Designing a minibinder against a Myxococcota SMI1/KNR4 family protein

The target is an SMI1/KNR4 family protein from Myxococcota, possibly a single domain of it.

Target sequence: MSGMRPELQAELERLERLLRRHGAPFTRRTGASDLDIARAERRTGIRMDEDLRALYRFSNGSEYEEAWFAVHTDQLEPFRLCPLDEVCTLHGWQRTHVDAARNNGGVAWDPRARRYDQHTRWLPFADFGNGNALLLFDADPAPGGHYGQVLSYQHEPDAIRYAATGLVELLRQSNALFEAHAAELLG

Starting binder sequence: MKRRTRRRLFRVFAKYRREVKEKIKENGTISFDEVVEILKETGDADFSERFVRYFREYLNYFFKNQ

In silico complex, binder last:
């Protein structure tokens, strides 16, 4: 796949094998063009890293019902990959409805993420429950964090958590969760 | 909301997503009661009033801006 790092490709291939082994679909959609990606970057003001761009060239979102990521928050949560037009809409949504208030829903704030009331530098690229949970590409990490690190938002309890250092690590962790918990995640 | 409830909502709501989008595009909104009706028809999970309100706000915002 053009422009895709071998580590990212390996985790996507692993995901496909995992899903197929358990009888779950893995539907690759038409990839986004470089122009589509640039348009999303302009609309949100967020420049993606090369891994996230490569993912969108590979597929402009997953099917609505197909989770490509699993994250362990206070529970195992599956997430679909949002197509770019929905990413732009979710970017506007999270600015007005994601409230990383002082208590963060009783969840300890990770110091690698900047603590803002609203954060325009978080790009929501995956969701579950129609915005009840989001995965956020972080374009303005705190010191000790990484550009493109992944945060999660969970509406109940209205919390921001640290999920991964980047997309490859997110997929690596997620694929391990699918392997360990397939019946629960895919059933 | 429990994980099983969220997963079921995700999978079952997919069947109504287009209808909800069209209603919001035409009317500018979907009401609280309409959301409750859809949730009852698509799942057997109990939904708090707080969840229904948040879900309605999300649907109105998301599909109005799509």
């Amino acid at each position: 796949m053009s422009g895709m790092r071998p580590e990212l490709q390996a985790e996507l291939e692993r995901l496909e094998r995992l899903l197929r082994r358990h009888g779950a679909p893995f539907t690759r959609r038409t990839g986004a063009s470089d122009l589509d990606i640039a348009r999303a970057e302009r609309r949100t003001g967020i420049r993606m890293d090369e891994d996230l761009r490569a993912l969108y060239r590979f597929s402009n979102g997953s099917e609505y019902e197909e989770a490509w990521f699993a994250v362990h928050t206070d529970q195992l949560e599956p997430f679909r990959l949002c197509p770019l037009d929905e990413v732009c809409t979710l970017h506007g949504w999270q600015r007005t409805h994601v409230d990383a208030a002082r208590n963060n829903g009783g969840v300890a704030w990770d110091p690698r993420a900047r603590r803002y009331d609203q954060h325009t530098r978080w790009l929501p690229f995956a969701d579950f429950g129609n915005g009840n949970a989001l995965l956020l590409f972080d374009a303005d990490p705190a010191p000790g964090g990484h550009y493109g690190q992944v945060l999660s938002y969970q509406h109940e309890p209205d919390a921001i958590r640290y999920a991964a250092t980047g997309l490859v690590e997110l997929l690596r962790q997620s694929n391990a969760l699918f392997e360990a918990h397939a019946a629960e995640l895919l059933g | 909301m429990k994980r099983r409830t969220r997963r079921r909502l995700f999978r079952v709501f997919a069947k109504y997503r287009r209808e909800v989008k069209e209603k919001i595009k035409e009317n500018g909104t979907i009401s609280f009661d309409e959301v409750v009706e859809i949730l009852k028809e698509t799942g057997d999970a109990d939904f708090s009033e707080r969840f229904v309100r948040y879900f309605r706000e999300y649907l109105n915002y998301f599909f109005k801006n799509q």

All structures and outcomes here are computed rather than measured, and real binding may differ.

The first trial, Arg3→Lys, ranks far worse than the starting design. Arg3, in the binder's N-terminal loop, packs against the target's Leu76 and Glu184, forms a salt bridge with Glu184 and hydrogen-bonds through its backbone to Gln75. With lysine, no reliable complex is predicted. The charge is unchanged, so arginine's reach or flat guanidinium group may be what matters.

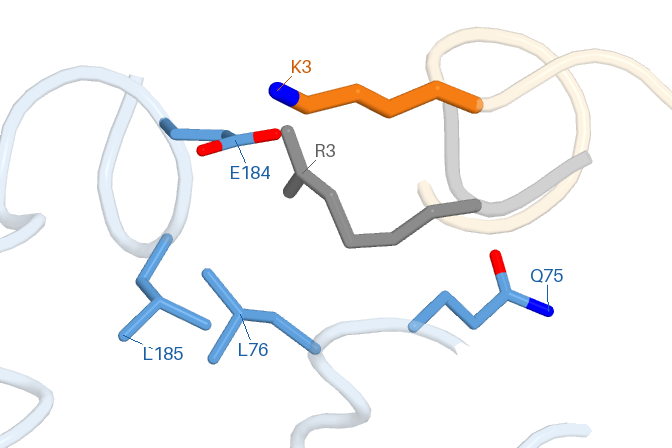
Arg3→Lys overlaid on the earlier pose near the target's Gln75, Leu76 and Glu184, with the old side chain gray, the new one orange and target residues blue. These views use one predicted model apiece and draw its polar contacts as dashes; the text follows the consensus of the predictions, so the two can differ.

Arg50→Asn + Phe55→Thr + Tyr58→Phe, all in helix 3, is also strongly disfavored by the calculation. In the starting design, Arg50 pairs with the target's Glu156, Phe55 rests on Asn130, and Tyr58 lies against Leu90, Trp93, Asn130 and Gly131. The variant cannot be placed with confidence. Losing a charge and shrinking a nonpolar side chain could both hurt, but their effects are inseparable here.

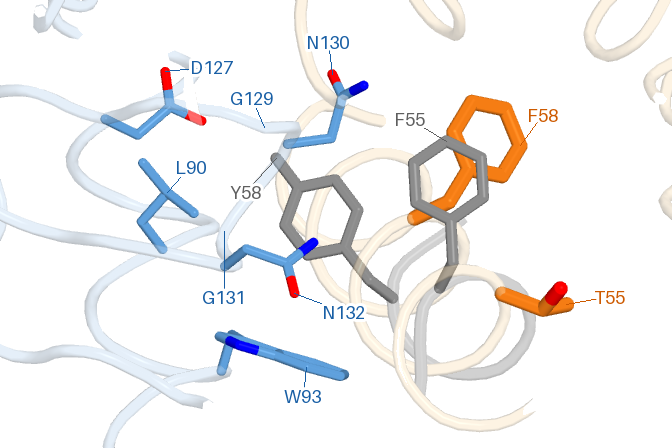
Tyr58→Phe and Phe55→Thr overlaid on the earlier pose, by the target's Leu90, Trp93 and Asn130.

With Arg7→Gly + Phe55→Ile + Tyr58→Phe, predicted affinity is higher, and this becomes the current lead. Ile55 still meets the target's Asn130, and Phe58 keeps the tyrosine's packing partners, so that hydroxyl appears dispensable. In helix 1, Gly7 hydrogen-bonds backbone to backbone with the target's Glu184. Nearby, the binder's Thr5 takes over packing on Glu184 from Arg3, while Arg6 trades its salt bridge with the target's Glu77 for hydrogen bonds to Gln75 and the Leu76 backbone. Glycine may let the helix settle closer, though no single substitution can be credited.

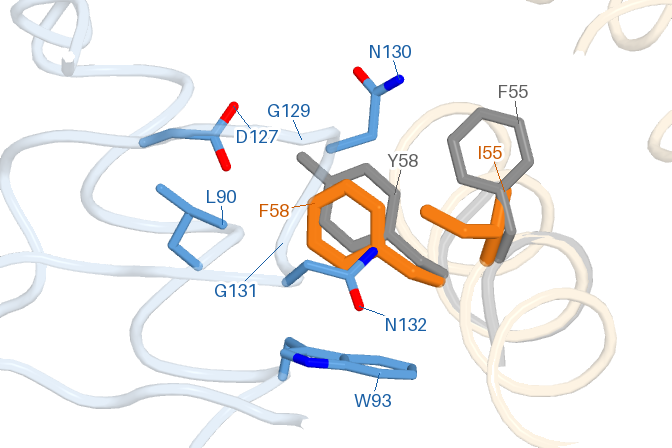
Tyr58→Phe and Phe55→Ile beside the target's Leu90, Trp93, Asn130 and Gly131.

Phe13→Trp + Ser48→Ala + Arg50→Met ranks far below the current lead. Phe13 in helix 1 packs on the target's Gly129, Ser48 in the loop before helix 3 hydrogen-bonds to Glu156, and Arg50 now engages Asp158 and the His155 backbone. No dependable binding mode remains. Alanine and methionine cannot supply those polar interactions, and tryptophan may crowd the target's loop.

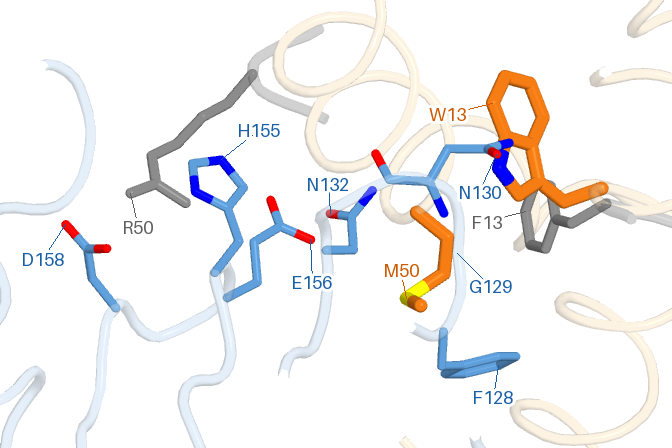
Arg50→Met and Phe13→Trp overlaid on the earlier pose, near the target's Gly129, His155 and Asp158.

Phe13→Asn alone leaves predicted affinity about the same, and is not kept. Asn13 packs on the target's Phe128 instead of Gly129. The binder's Arg6 regains its salt bridge with the target's Glu77, but Leu9 loses contact with Phe128. These shifts seem to balance, suggesting that position 13 need not be aromatic.

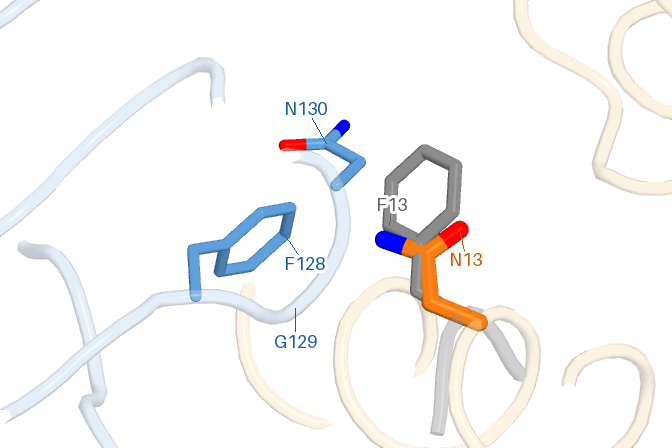
Phe13→Asn beside the target's Phe128, Gly129 and Asn130.

Arg17→Gln + Ile55→Leu ranks about level with the current lead, which stays. Gln17 in helix 1 still packs on the target's Tyr64 and hydrogen-bonds to Asn130. It gives up salt bridges with Glu86 and Asp127 but also removes a positive charge close to Arg80, which may compensate. Leu55 meets the target's Asn130 as isoleucine does.

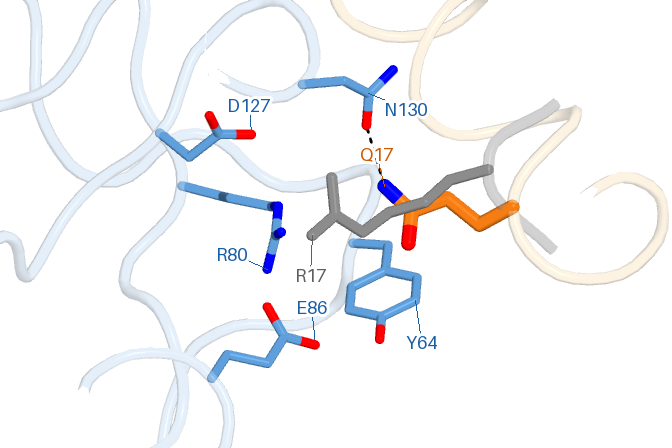
Arg17→Gln among the target's Tyr64, Arg80, Glu86, Asp127 and Asn130.

Arg6→Gln + Phe51→Lys is predicted to bind more tightly and becomes the current lead. Gln6 lies against the target's Gln75, Leu76, Glu77 and Phe128, without arginine's hydrogen bonds or its contact with Glu184. Lys51 in helix 3 only grazes the target's Asn132 and Glu156, where phenylalanine packed, and the binder's Glu57 gains a hydrogen bond to the target's His97. Lysine may suit that polar, acidic patch better, but the contacts do not clearly explain the gain.

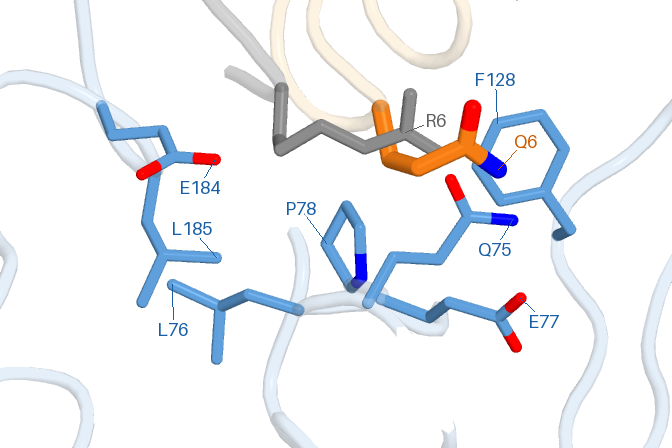
Arg6→Gln beside the target's Gln75, Leu76, Glu77 and Phe128.

Arg11→Glu + Arg18→Ile + Asn65→Met is expected to reduce affinity sharply. In helix 1, Arg11 hydrogen-bonds to the backbone of the target's Leu185 and Arg18 packs on Tyr64, and neither replacement holds a lasting contact. At the end of helix 3, Met65 packs on the target's Thr89 in place of a backbone hydrogen bond. A carboxylate is a poor partner for the target's acidic C-terminal end, making Glu11 a plausible, though unisolated, cause.

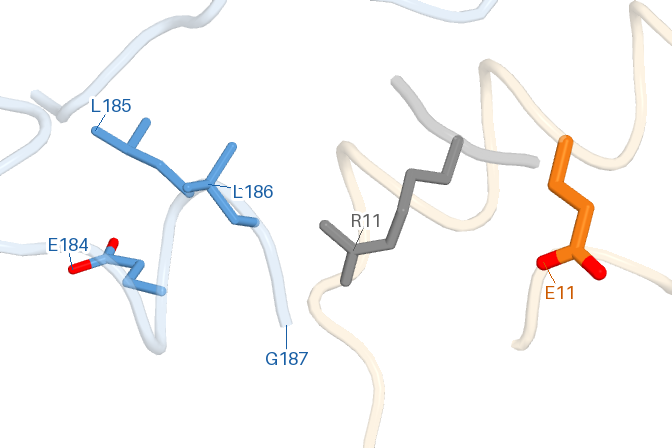
Arg11→Glu near the target's Glu184, Leu185, Leu186 and Gly187.

Tyr61→Phe ranks far worse. The new ring in helix 3 still packs on the target's Thr89 and Trp93, and adds Gly92, but the hydrogen bond to the Trp93 backbone is gone. The binder's Glu57 also loses its bond to the target's His97. Only a hydroxyl has been removed, so it probably anchors this part of the helix.

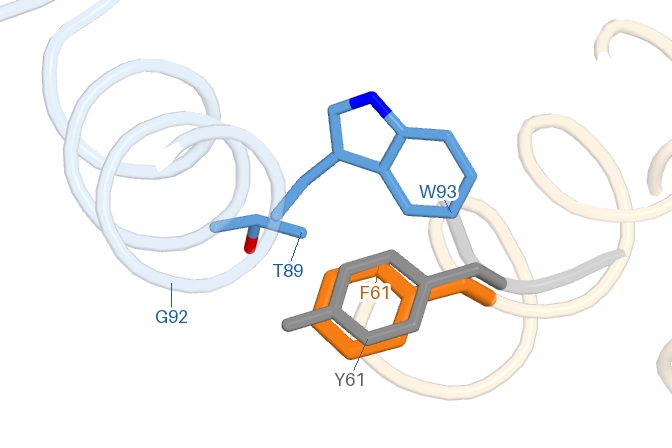
Tyr61→Phe against the target's Thr89, Gly92 and Trp93.

For Gly7→Leu + Lys51→His + Gln66→Lys, predicted affinity is much lower. Leu7 packs on the target's Pro78 and Glu184, which glycine only brushes, and His51 stays as peripheral as lysine. The C-terminal Lys66 exchanges a hydrogen bond to the target's Thr89 for salt bridges with Asp85 and Glu86. Meanwhile the binder's Gln6, Leu9 and Phe10 lose packing on the target's Leu76, Phe128 and Pro78, respectively. Leucine may be wedging helix 1 away, although it is not tested alone.

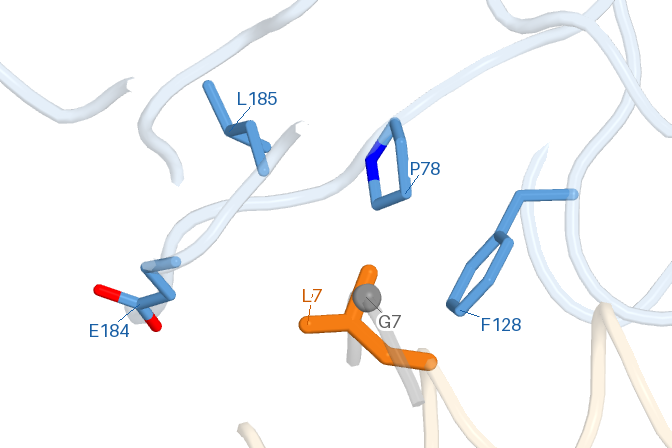
Gly7→Leu beside the target's Pro78, Phe128, Glu184 and Leu185.

The calculation strongly disfavors Tyr61→Glu, and finds no convincing pose. Glutamate offers neither a ring to lay against the target's Thr89 and Trp93 nor a hydroxyl for the Trp93 backbone. Taken with the phenylalanine result, this suggests a specific need for tyrosine.

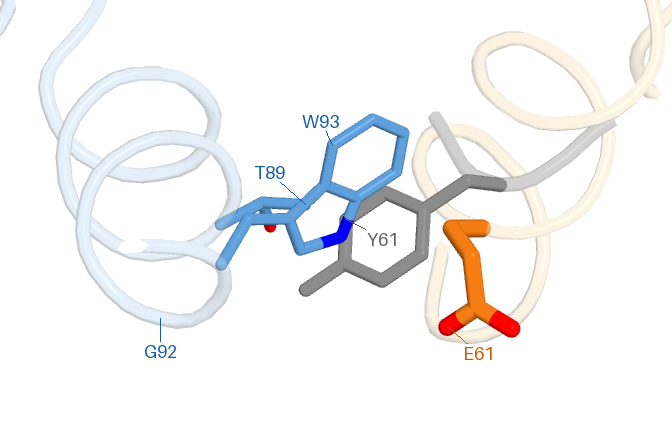
Tyr61→Glu by the target's Thr89, Gly92 and Trp93.

Thr5→Leu + Glu57→Trp + Phe62→Asn is predicted to bind far more weakly. In the current lead, Thr5 packs on the target's Glu184, Glu57 lies against Trp93 and hydrogen-bonds to His97, and Phe62 covers Glu86, Thr89 and Leu90. The variant's placement is uncertain. Tryptophan cannot accept a hydrogen bond as glutamate does, and asparagine offers little nonpolar surface, so either could be responsible.

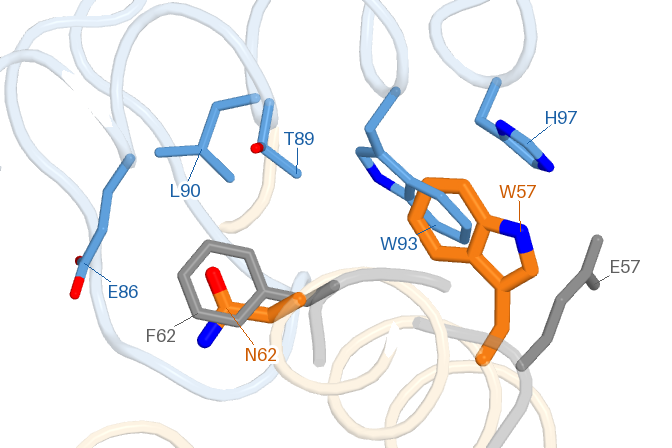
Glu57→Trp and Phe62→Asn overlaid on the earlier pose, near the target's Thr89, Leu90, Trp93 and His97.

Thr5→Lys ranks worse. Despite their opposite charges, the lysine hardly reaches the target's Glu184, on which threonine packs. Farther away, the binder's Arg50 loses its salt bridge with the target's Glu156, and Asn65 its bond to Thr89. A compact side chain seems to fit this N-terminal loop position better.

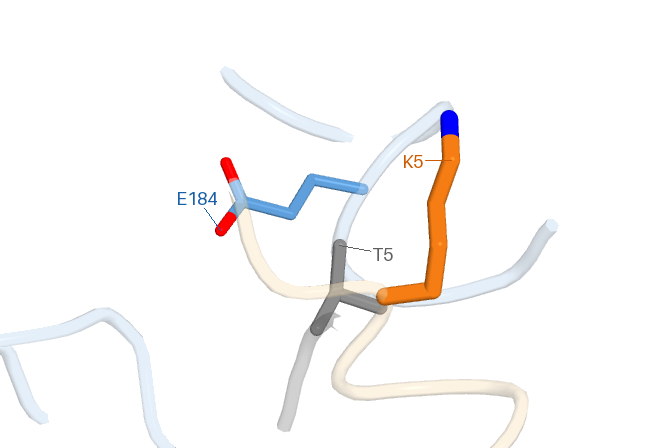
Thr5→Lys next to the target's Glu184.

Lys21→Glu is expected to enhance affinity and becomes the current lead. Neither residue at this helix 1 position makes a persistent contact with the target, and the only interface change is that the binder's Arg50 loses its salt bridge with the target's Asp158. The contacts do not explain the result, though glutamate might steady a helix rich in positive charges.

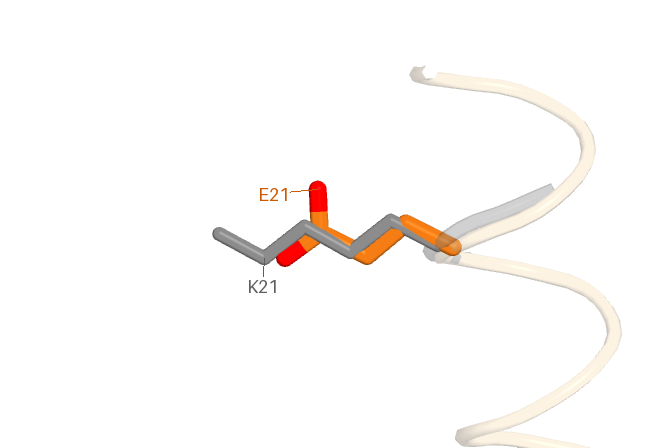
Lys21→Glu, with no target residue close enough to be drawn.

With Phe13→His + Glu57→Asp + Phe62→Val, predicted affinity is lower. His13 gains hydrogen bonds to the target's Asn130, but the shorter Asp57 no longer bonds to His97, and Val62 makes only glancing contact with Thr89 and Leu90. Since position 13 tolerated asparagine earlier, the losses along helix 3 are the likelier cause.

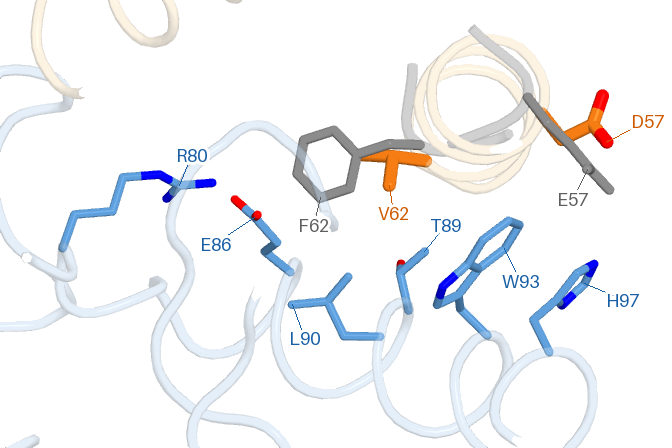
Phe62→Val and Glu57→Asp near the target's Glu86, Thr89, Leu90, Trp93 and His97.

The best design overall carries Arg6→Gln + Arg7→Gly + Lys21→Glu + Phe51→Lys + Phe55→Ile + Tyr58→Phe. It ranks far better than the starting design, with a confidently predicted interface.

Final binder sequence: MKRRTQGRLFRVFAKYRREVEEKIKENGTISFDEVVEILKETGDADFSERKVRYIREFLNYFFKNQ

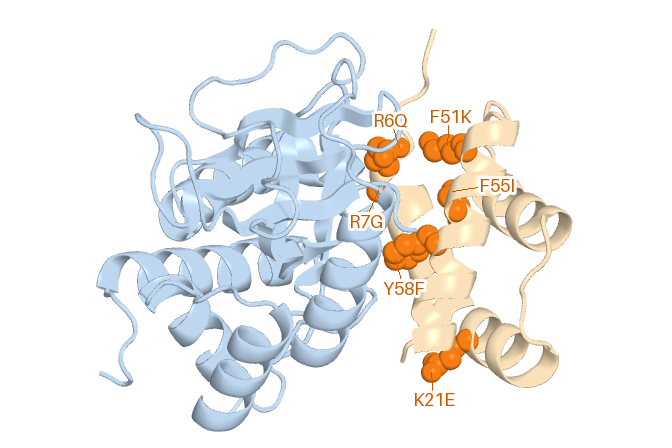
The final complex, with the target pale blue, the binder pale orange and side chains that differ from the start as orange spheres.

The predictions favor an aromatic face on helix 3, with the binder's Tyr54, Phe58, Tyr61 and Phe62 covering the target's Thr89, Leu90, Trp93 and the loop around Gly131. Position 61 has the clearest need, for tyrosine with its hydroxyl. From combined substitutions, the calculations also appear to prefer a large nonpolar residue at 62, isoleucine or leucine at 55, glutamate at 57 for the target's His97, and Ser48 and Arg50 for its Glu156.

On helix 1, the favored design sets Gln6, Leu9 and the untested Phe10 against the target's Phe128, with Phe10 also spanning Pro78 to Arg80. It has glycine at 7 and arginine at 11 for the backbone of the target's Leu185. Positions 13 and 17 tolerate neutral polar side chains, and glutamate is preferred to lysine at 21. The predictions argue against lysine at 3 or 5 and, less certainly, against bulk at 7, negative charge at 11 and smaller side chains at 57 and 62.